A tryptophan sits in a helix of the target, a DinB superfamily protein from Bacillaceae, at a site rich in aromatic rings and histidines and dotted with charges. An 85-residue helical minibinder is modelled against it.

Target sequence: MTKEEIRQAHLGYLNWIDSLSKLNEEKANTPYKTGKWSPNEIIMHLAEWDRFTLVQRIPSMREGEKLEAFPNFEAFNAKAATLAHEQTFKETLSYAKQQRQKIMEQLEAITEVEWDKVFYIGDHKETIRNYFTSFVEHDYHHRVQISTE

Starting binder: MRELLERLLELVDVAALDPKIGFRLSREILEELRAAGVSEEAVRYVKEALDEFNDRGVEPPDSGGSLTVDEVYEEAKRAIREALQ

Structure prediction before any mutation:
């Protein structure tokens, strides 16, 4: 994806977050399917992964750098679900929007040439462009779980 | 064929380090299968196997697949081989 296409996808994510304000708190805290997360838990999961990316990934995405692995997924996801339960869905939406806006600001400040420079996660060669292309796929994975129908 | 299997091995390794990358690699594998003329039914089967693997890092523990990493890898590898015959 181009830098502009990725920017447009993140704008679409923010618009989607805004559209979810129409879900009442009861519906937002009800799993769409047995064994799945509620909308509130899903959005907090996305927001906490955004926070990890903002704090632990973006500052280290420089040519030749070796980034740390993502932490224990199960524990990280469980903490995000706990945090979602400690606030309203409206608070979770506001937080998620703020985290994604901070990511968009960081990405805008990074020059086009830096978007294709190679860094590493383990032995895997990665770029800013490819990493944030992966964001679009992950966002869609969860967007389809929160049907407004 | 070898190139697709190498991509699958990369997905297995990388998804343990950052599961969002697994979703991108899965999409790339599926697009390569489609470009090779694989039917949408076979592509969907491979997608379901890859999704089960990727879900472990981004879904509740109770909703994840019952298959081990090795089983998902072998299932996806078999589906790719059959699709390319």
């Amino acid at each position: 994806m181009t830098k502009e296409e990725i920017r447009q996808a993140h704008l679409g994510y923010l618009n989607w977050i805004d559209s979810l304000s129409k879900l009442n708190e009861e519906k937002a805290n009800t799993p769409y399917k047995t064994g799945k997360w509620s909308p509130n838990e899903i959005i907090m999961h996305l927001a906490e992964w955004d926070r990890f990316t903002l704090v632990q990934r973006i500052p280290s995405m420089r040519e030749g750098e070796k980034l740390e692995a993502f932490p224990n997924f199960e524990a990280f996801n469980a903490k995000a679900a706990t945090l979602a339960h400690e606030q309203t869905f409206k608070e979770t939406l506001s937080y998620a929007k703020q985290q994604r806006q901070k990511i968009m600001e960081q990405l805008e400040a990074i020059t086009e040439v830096e978007w294709d420079k190679v860094f590493y996660i383990g032995d895997h060669k990665e770029t800013i462009r490819n990493y944030f292309t992966s964001f679009v796929e992950h966002d869609y994975h969860h967007r389809v779980q929160i049907s407004t129908e | 064929m070898r190139e697709l299997l190498e991509r699958l091995l990369e997905l297995v390794d990388v998804a343990a380090l950052d599961p969002k990358i697994g979703f991108r690699l899965s999409r790339e594998i599926l697009e390569e299968l489609r470009a090779a003329g694989v039917s949408e039914e076979a592509v969907r089967y491979v997608k379901e196997a890859l999704d089960e693997f990727n879900d472990r890092g981004v879904e509740p523990p109770d909703s994840g697949g019952s298959l081990t990493v090795d089983e998902v890898y072998e299932e996806a590898k078999r589906a790719i081989r059959e699709a390319l015959q």

Every structure and outcome here comes from computation, and binding was never measured. Each variant makes substitutions in the template, the best binder so far, and the contact partners named for binder residues belong to the target.

## Variant 1

What does Phe23Ile + Val58Phe + Glu59Gln do? Predicted affinity falls. In helix 2, the smaller Ile23 loses target Glu137. In the loop after helix 3, Phe58 leaves Trp49 and His138 for partners including Trp37, while Gln59 gives up hydrogen bonds to His141 and Gln145.

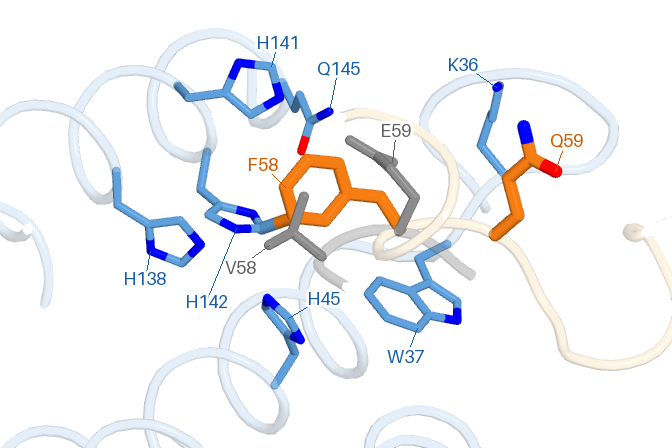
Val58Phe + Glu59Gln near target Trp37 and His141, with old side chains gray, new ones orange and target residues blue. Throughout, dashed lines are the polar contacts of just the one model drawn; the discussion ignores those that don't recur across predictions.

## Variant 2

How does Ile21Ser + Gly57Pro + Glu59Asp fare? It underperforms badly in silico, and the binder cannot be placed reliably. Serine may be too small to replace isoleucine against target His124 and Tyr131, and proline may strain the end of helix 3, but both are inferences.

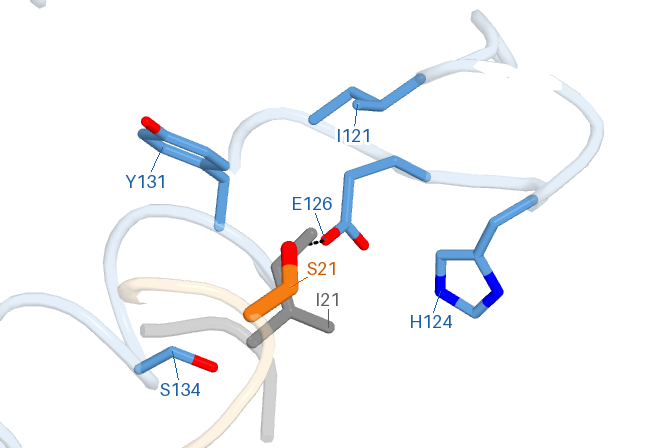
Ile21Ser near target His124 and Tyr131.

## Variant 3

What follows from Lys20Gln + Glu59Ser? Predicted affinity rises, and this becomes the template. Gln20, in helix 2, keeps lysine's packing against target Trp49, Phe135 and His138, but moves its hydrogen bond from Tyr131 to His138. A neutral amide may suit this aromatic pocket better than a charge. Ser59 makes little contact, yet binder Asp55 now engages Lys36 and His141, so either substitution could be responsible.

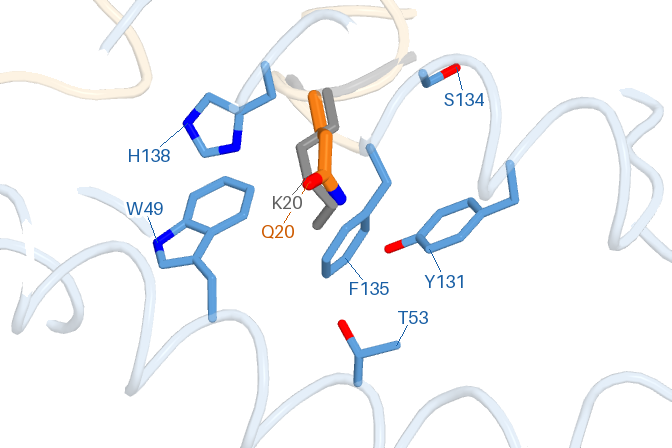
Lys20Gln among target Trp49, Phe135 and His138.

## Variant 4

Where does Asp18Leu + Pro19Tyr + Gly57Met lead? Predicted affinity falls steeply, with no dependable model of the complex. Leucine, just before helix 2, cannot reproduce aspartate's salt bridge to target Arg57 or its hydrogen bond to Tyr131. Tyrosine may also crowd target Trp49, where proline fits.

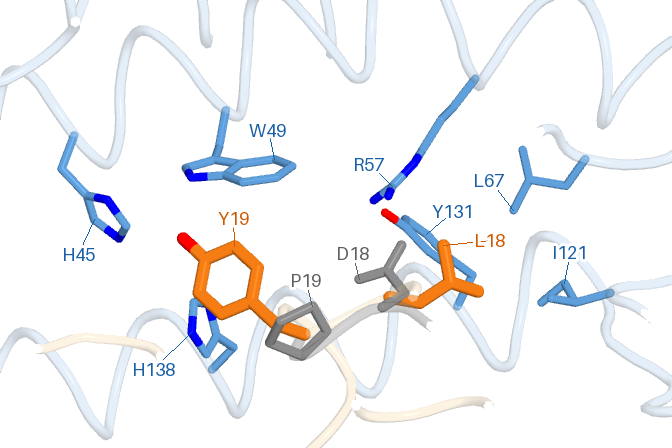
Asp18Leu + Pro19Tyr near target Trp49, Arg57 and Tyr131.

## Variant 5

And Asp18Tyr + Pro19Met + Val58His? Predicted affinity is lower. Tyr18 lies against target Arg57 without the salt bridge, Met19 keeps proline's partners, and His58 hydrogen-bonds to His138. The binder shifts and its Leu17 loses a backbone hydrogen bond with Phe70, so the cost may be spread across the interface.

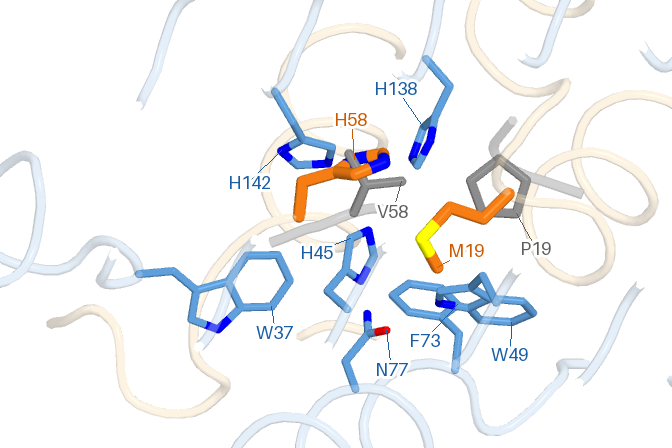
Pro19Met + Val58His near target Trp49, Phe73 and His138.

## Variant 6

What comes of Phe23Leu + Arg27Lys + Asp55Glu? Predicted affinity is far lower. Both salt bridges survive, but Leu23 loses target His138, Lys27 stops packing against Glu137, and Glu55, in helix 3, loses His141 and Gln145. Shape and reach appear to matter even when charge is preserved.

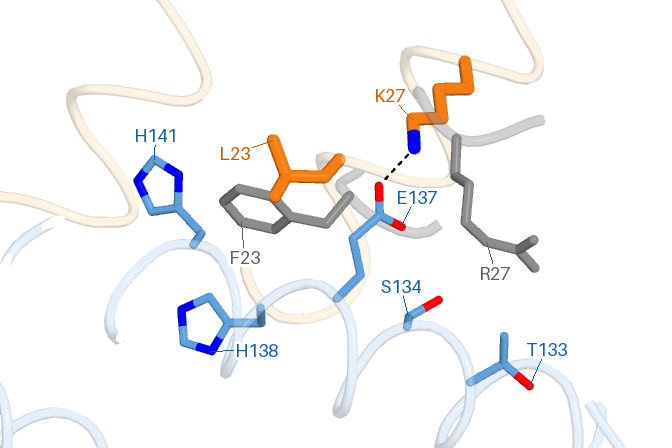
Phe23Leu + Arg27Lys near target Glu137, His138 and His141.

## Variant 7

How does Asp55Tyr + Ser63Ile compare? It underperforms the template by a wide margin in silico. Tyr55 still touches target His141, but loses aspartate's hydrogen bonds and its salt bridge to Lys36. Ile63, in the loop, also leaves Lys36, which probably favors polar neighbors.

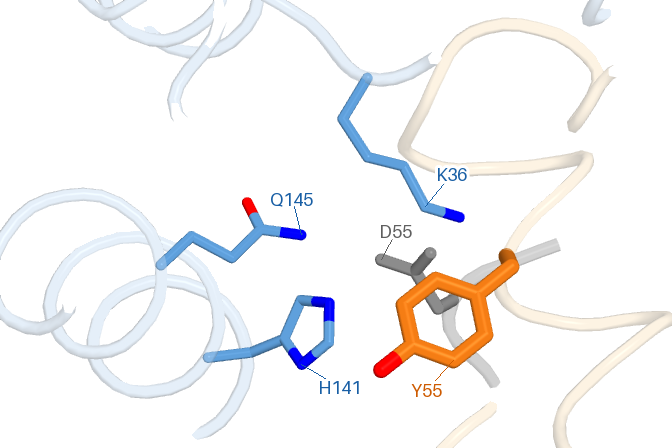
Asp55Tyr near target Lys36, His141 and Gln145.

## Variant 8

What happens with Arg27Leu + Val58Phe + Ser59Glu? Predicted affinity falls. Leu27 touches target Glu137 but cannot pair with its charge, and Phe58 again leaves Trp49 and His138. Glu59 gains a salt bridge to Lys36 as binder Asp55 loses its own, suggesting little net benefit there.

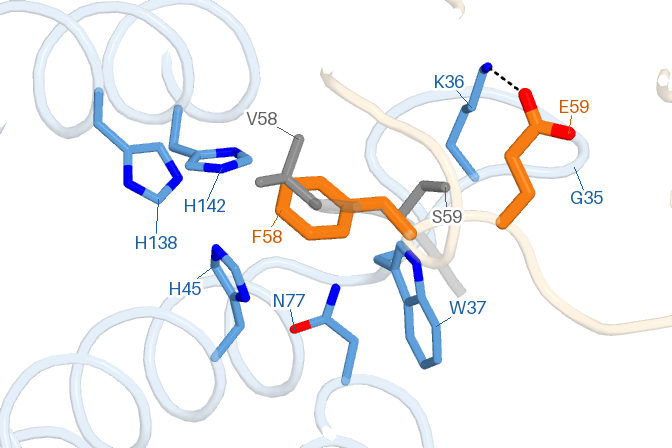
Val58Phe + Ser59Glu near target Lys36, Trp37 and His45.

## Variant 9

Which way does Ile21Thr + Ser59Pro go? The variant underperforms in silico. Thr21, in helix 2, retains target Tyr131, and Pro59, like serine, only grazes the surface. The cost may lie elsewhere, since binder Leu17 loses its bond with Phe70 and Asp55 its bridge to Lys36.

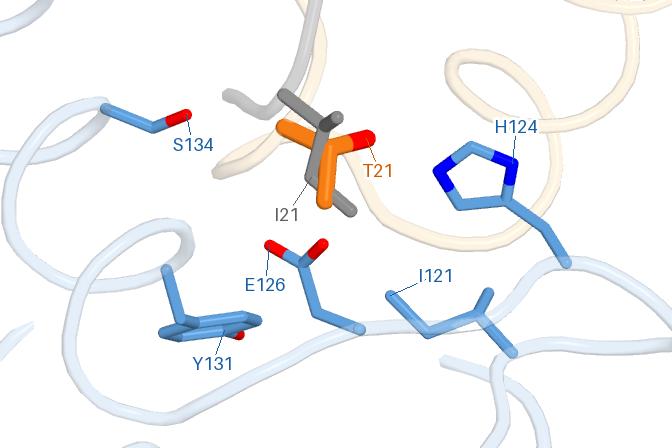
Ile21Thr near target Tyr131 and Ser134.

## Variant 10

What about Arg27Ser + Val58Tyr + Ser59Val? Predicted affinity is lower. Ser27 replaces the salt bridge to target Glu137 with a hydrogen bond, and Val59 has no lasting partner. Tyr58, perhaps too long for valine's niche, leaves the histidines for Trp37, Glu41 and Ala81.

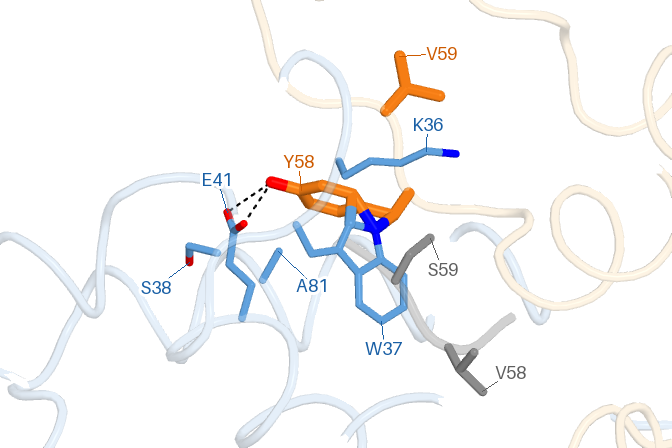
Val58Tyr + Ser59Val near target Trp37, Glu41 and Ala81.

## Variant 11

How does the design respond to Ala16Met + Leu17Phe + Val58Thr? Predicted affinity falls. At the end of helix 1, Met16 and Phe17 add packing against target Phe73 and Gly122, respectively. Thr58, valine's size but polar, loses His45, Trp49 and His138, which may outweigh those gains.

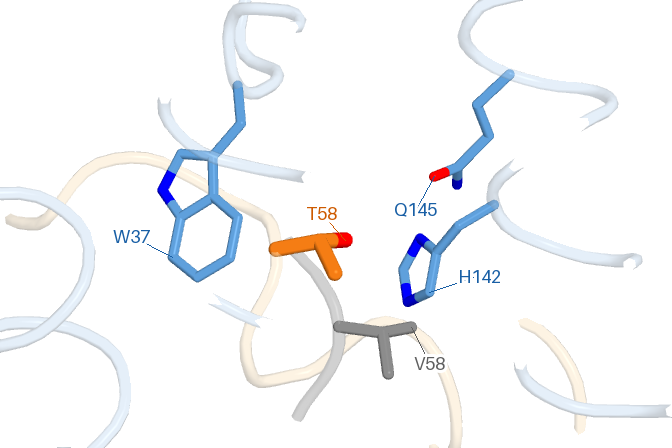
Val58Thr near target Trp37 and His142.

## Variant 12

Does Gly65Glu alone make a difference? It underperforms in silico. Neither residue holds the target from this loop position, so direct contacts offer no explanation. Binder Asp55 loses Gln145 and Ser63 loses Lys36, hinting that glycine's flexibility helps the loop settle.

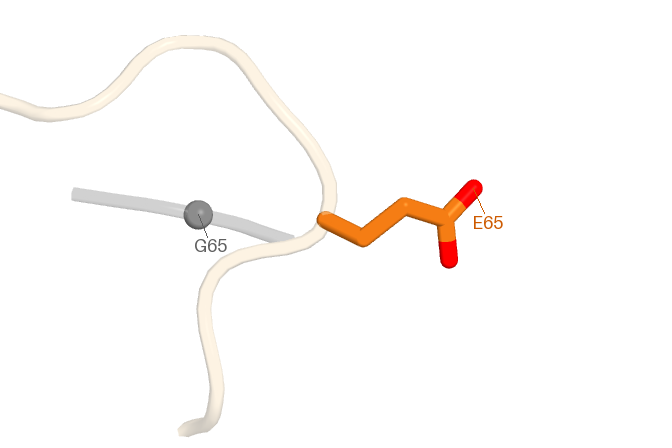
Gly65Glu, with no target residue near enough to draw.

## Variant 13

What does Ala42Thr + Gly57Val + Val58His bring? Predicted affinity is higher, and all three join the template. Val57 adds packing against target Phe73 while keeping the backbone hydrogen bond to Asn77. His58 stays on Trp49 and hydrogen-bonds to His45 and His138, which valine's side chain cannot do. Thr42, in helix 3, has no target partner. His58 also appears in the underperforming variant 5, so it cannot be credited alone.

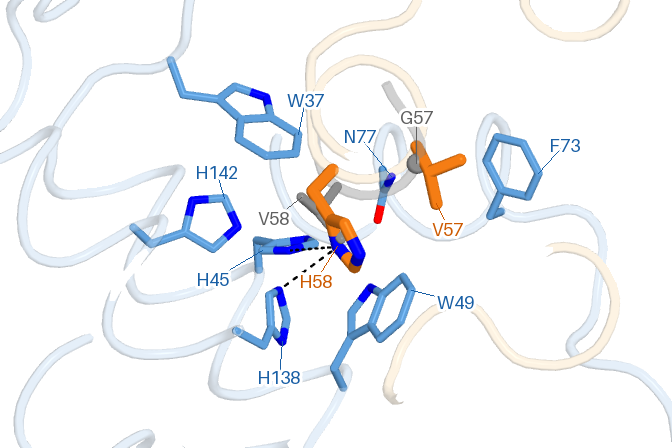
Gly57Val + Val58His near target His45, Phe73 and His138.

## Variant 14

What is the effect of Ile21Glu + Arg27Glu? Predicted affinity falls sharply. Glu21 brings a negative charge close to target Glu126, and Glu27 loses the salt bridge to Glu137. Helix 2 faces acidic residues here, making repulsion a likely cause.

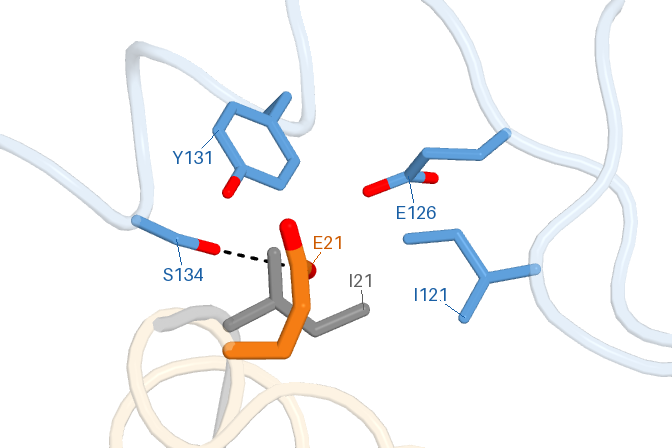
Ile21Glu near target Glu126 and Tyr131.

## Variant 15

How does Gln20Pro + His58Ala perform? Predicted affinity is much lower. Both positions lose their hydrogen bonds to target His138, and the short Ala58 scarcely reaches the surface. Proline may also disturb helix 2.

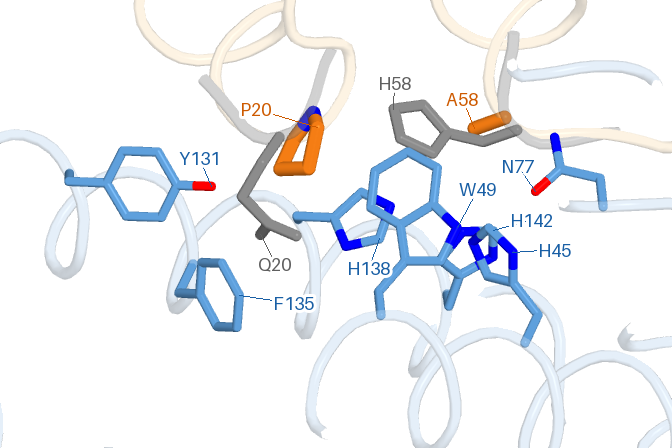
Gln20Pro + His58Ala near target His45, Trp49 and His138.

## Variant 16

And Val14Met + Ser63Glu? The pair underperforms in silico. Met14, in helix 1, keeps target Ile121 and His124 and reaches Glu126. Glu63 loses Lys36 despite their opposite charges, and binder His58 parts from His45; these losses may outweigh the added packing.

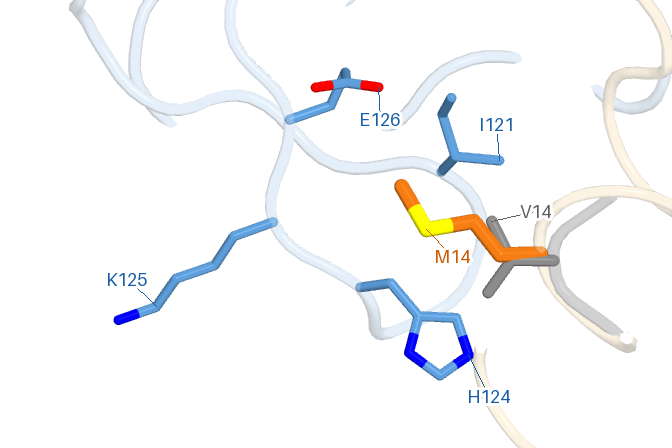
Val14Met near target Ile121, His124 and Glu126.

## Variant 17

What does Asp70Trp do by itself? It outperforms the template in silico and is carried forward. Aspartate at this helix 4 position has no stable partner, whereas tryptophan rests against target Phe73, plausibly burying more nonpolar surface. Binder Asp55 also gains a hydrogen bond to His141.

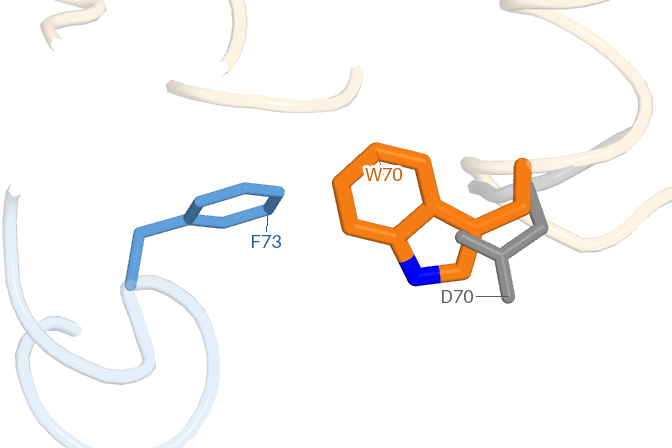
Asp70Trp beside target Phe73.

## Variant 18

Where does Gln20Val + Arg24Tyr leave the design? Predicted affinity is lower. Val20 keeps the aromatic packing but loses the hydrogen bond to target His138. Tyr24, in helix 2, stays on Asn130 and Ser134 without arginine's salt bridge to Glu126. Packing seems not to compensate for these polar links.

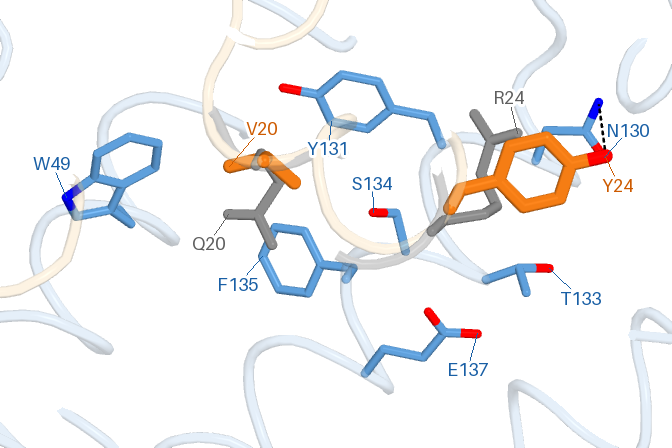
Gln20Val + Arg24Tyr near target Trp49, Asn130 and Ser134.

## Variant 19

What results from Leu17Phe + Pro19Val + Gln20Asn? Predicted affinity falls. Phe17 loses target Ile121 and the backbone bond with Phe70, and Val19 no longer touches Phe70. The shorter Asn20 adds hydrogen bonds to Thr53 and Tyr131 but gives up packing against Trp49 and Tyr131, possibly a poor exchange.

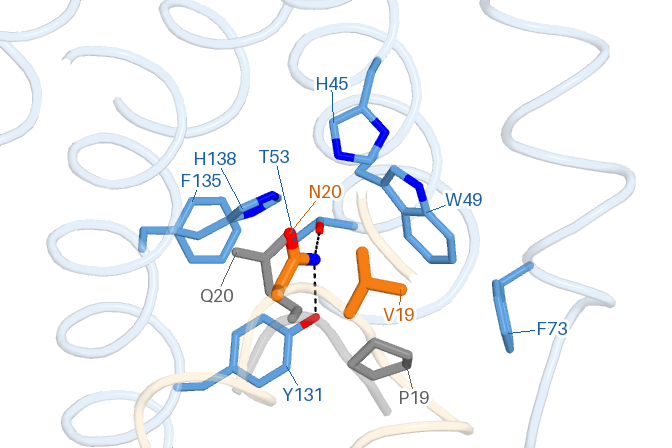
Pro19Val + Gln20Asn near target Trp49, Thr53 and Tyr131.

## What the predictions favor

The best design is variant 17, which carries Lys20Gln + Ala42Thr + Gly57Val + Val58His + Glu59Ser + Asp70Trp and has far higher predicted affinity than the start.

Final binder: MRELLERLLELVDVAALDPQIGFRLSREILEELRAAGVSEETVRYVKEALDEFNDRVHSPPDSGGSLTVWEVYEEAKRAIREALQ

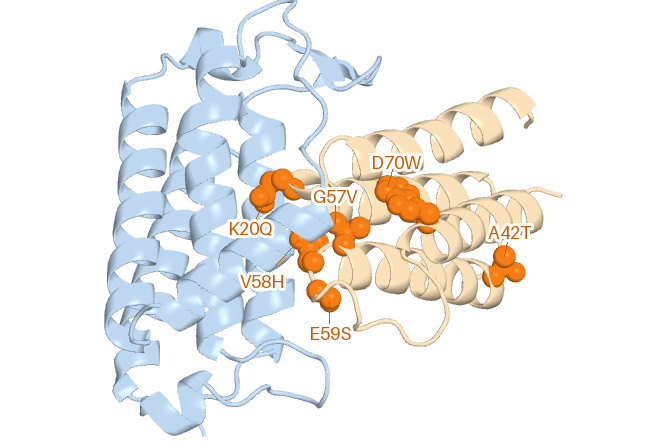
The final complex, with the target pale blue, the binder pale orange and the substituted side chains as orange spheres.

At the center, the predictions favor side chains that both pack and hydrogen-bond: binder Gln20 and His58 each touch target Trp49 and bond to His138. Around them they favor nonpolar contact, with binder Leu17 on Ile121, Pro19 on Trp49, Ile21 on Tyr131, Phe23 on His138 and His141, and Val57 and Trp70 on Phe73. Only the gain from Trp70 is isolated by a single substitution.

The favored charges complement the target's: binder Asp18 and Asp55 meet Arg57 and Lys36, while binder Arg24 and Arg27 meet Glu126 and Glu137.

Though mostly drawn from combined substitutions, the predictions argue against acids at binder positions 21 and 27, phenylalanine or tyrosine at 58, proline at 20 or 57, and replacing Asp18, Asp55 or Gly65.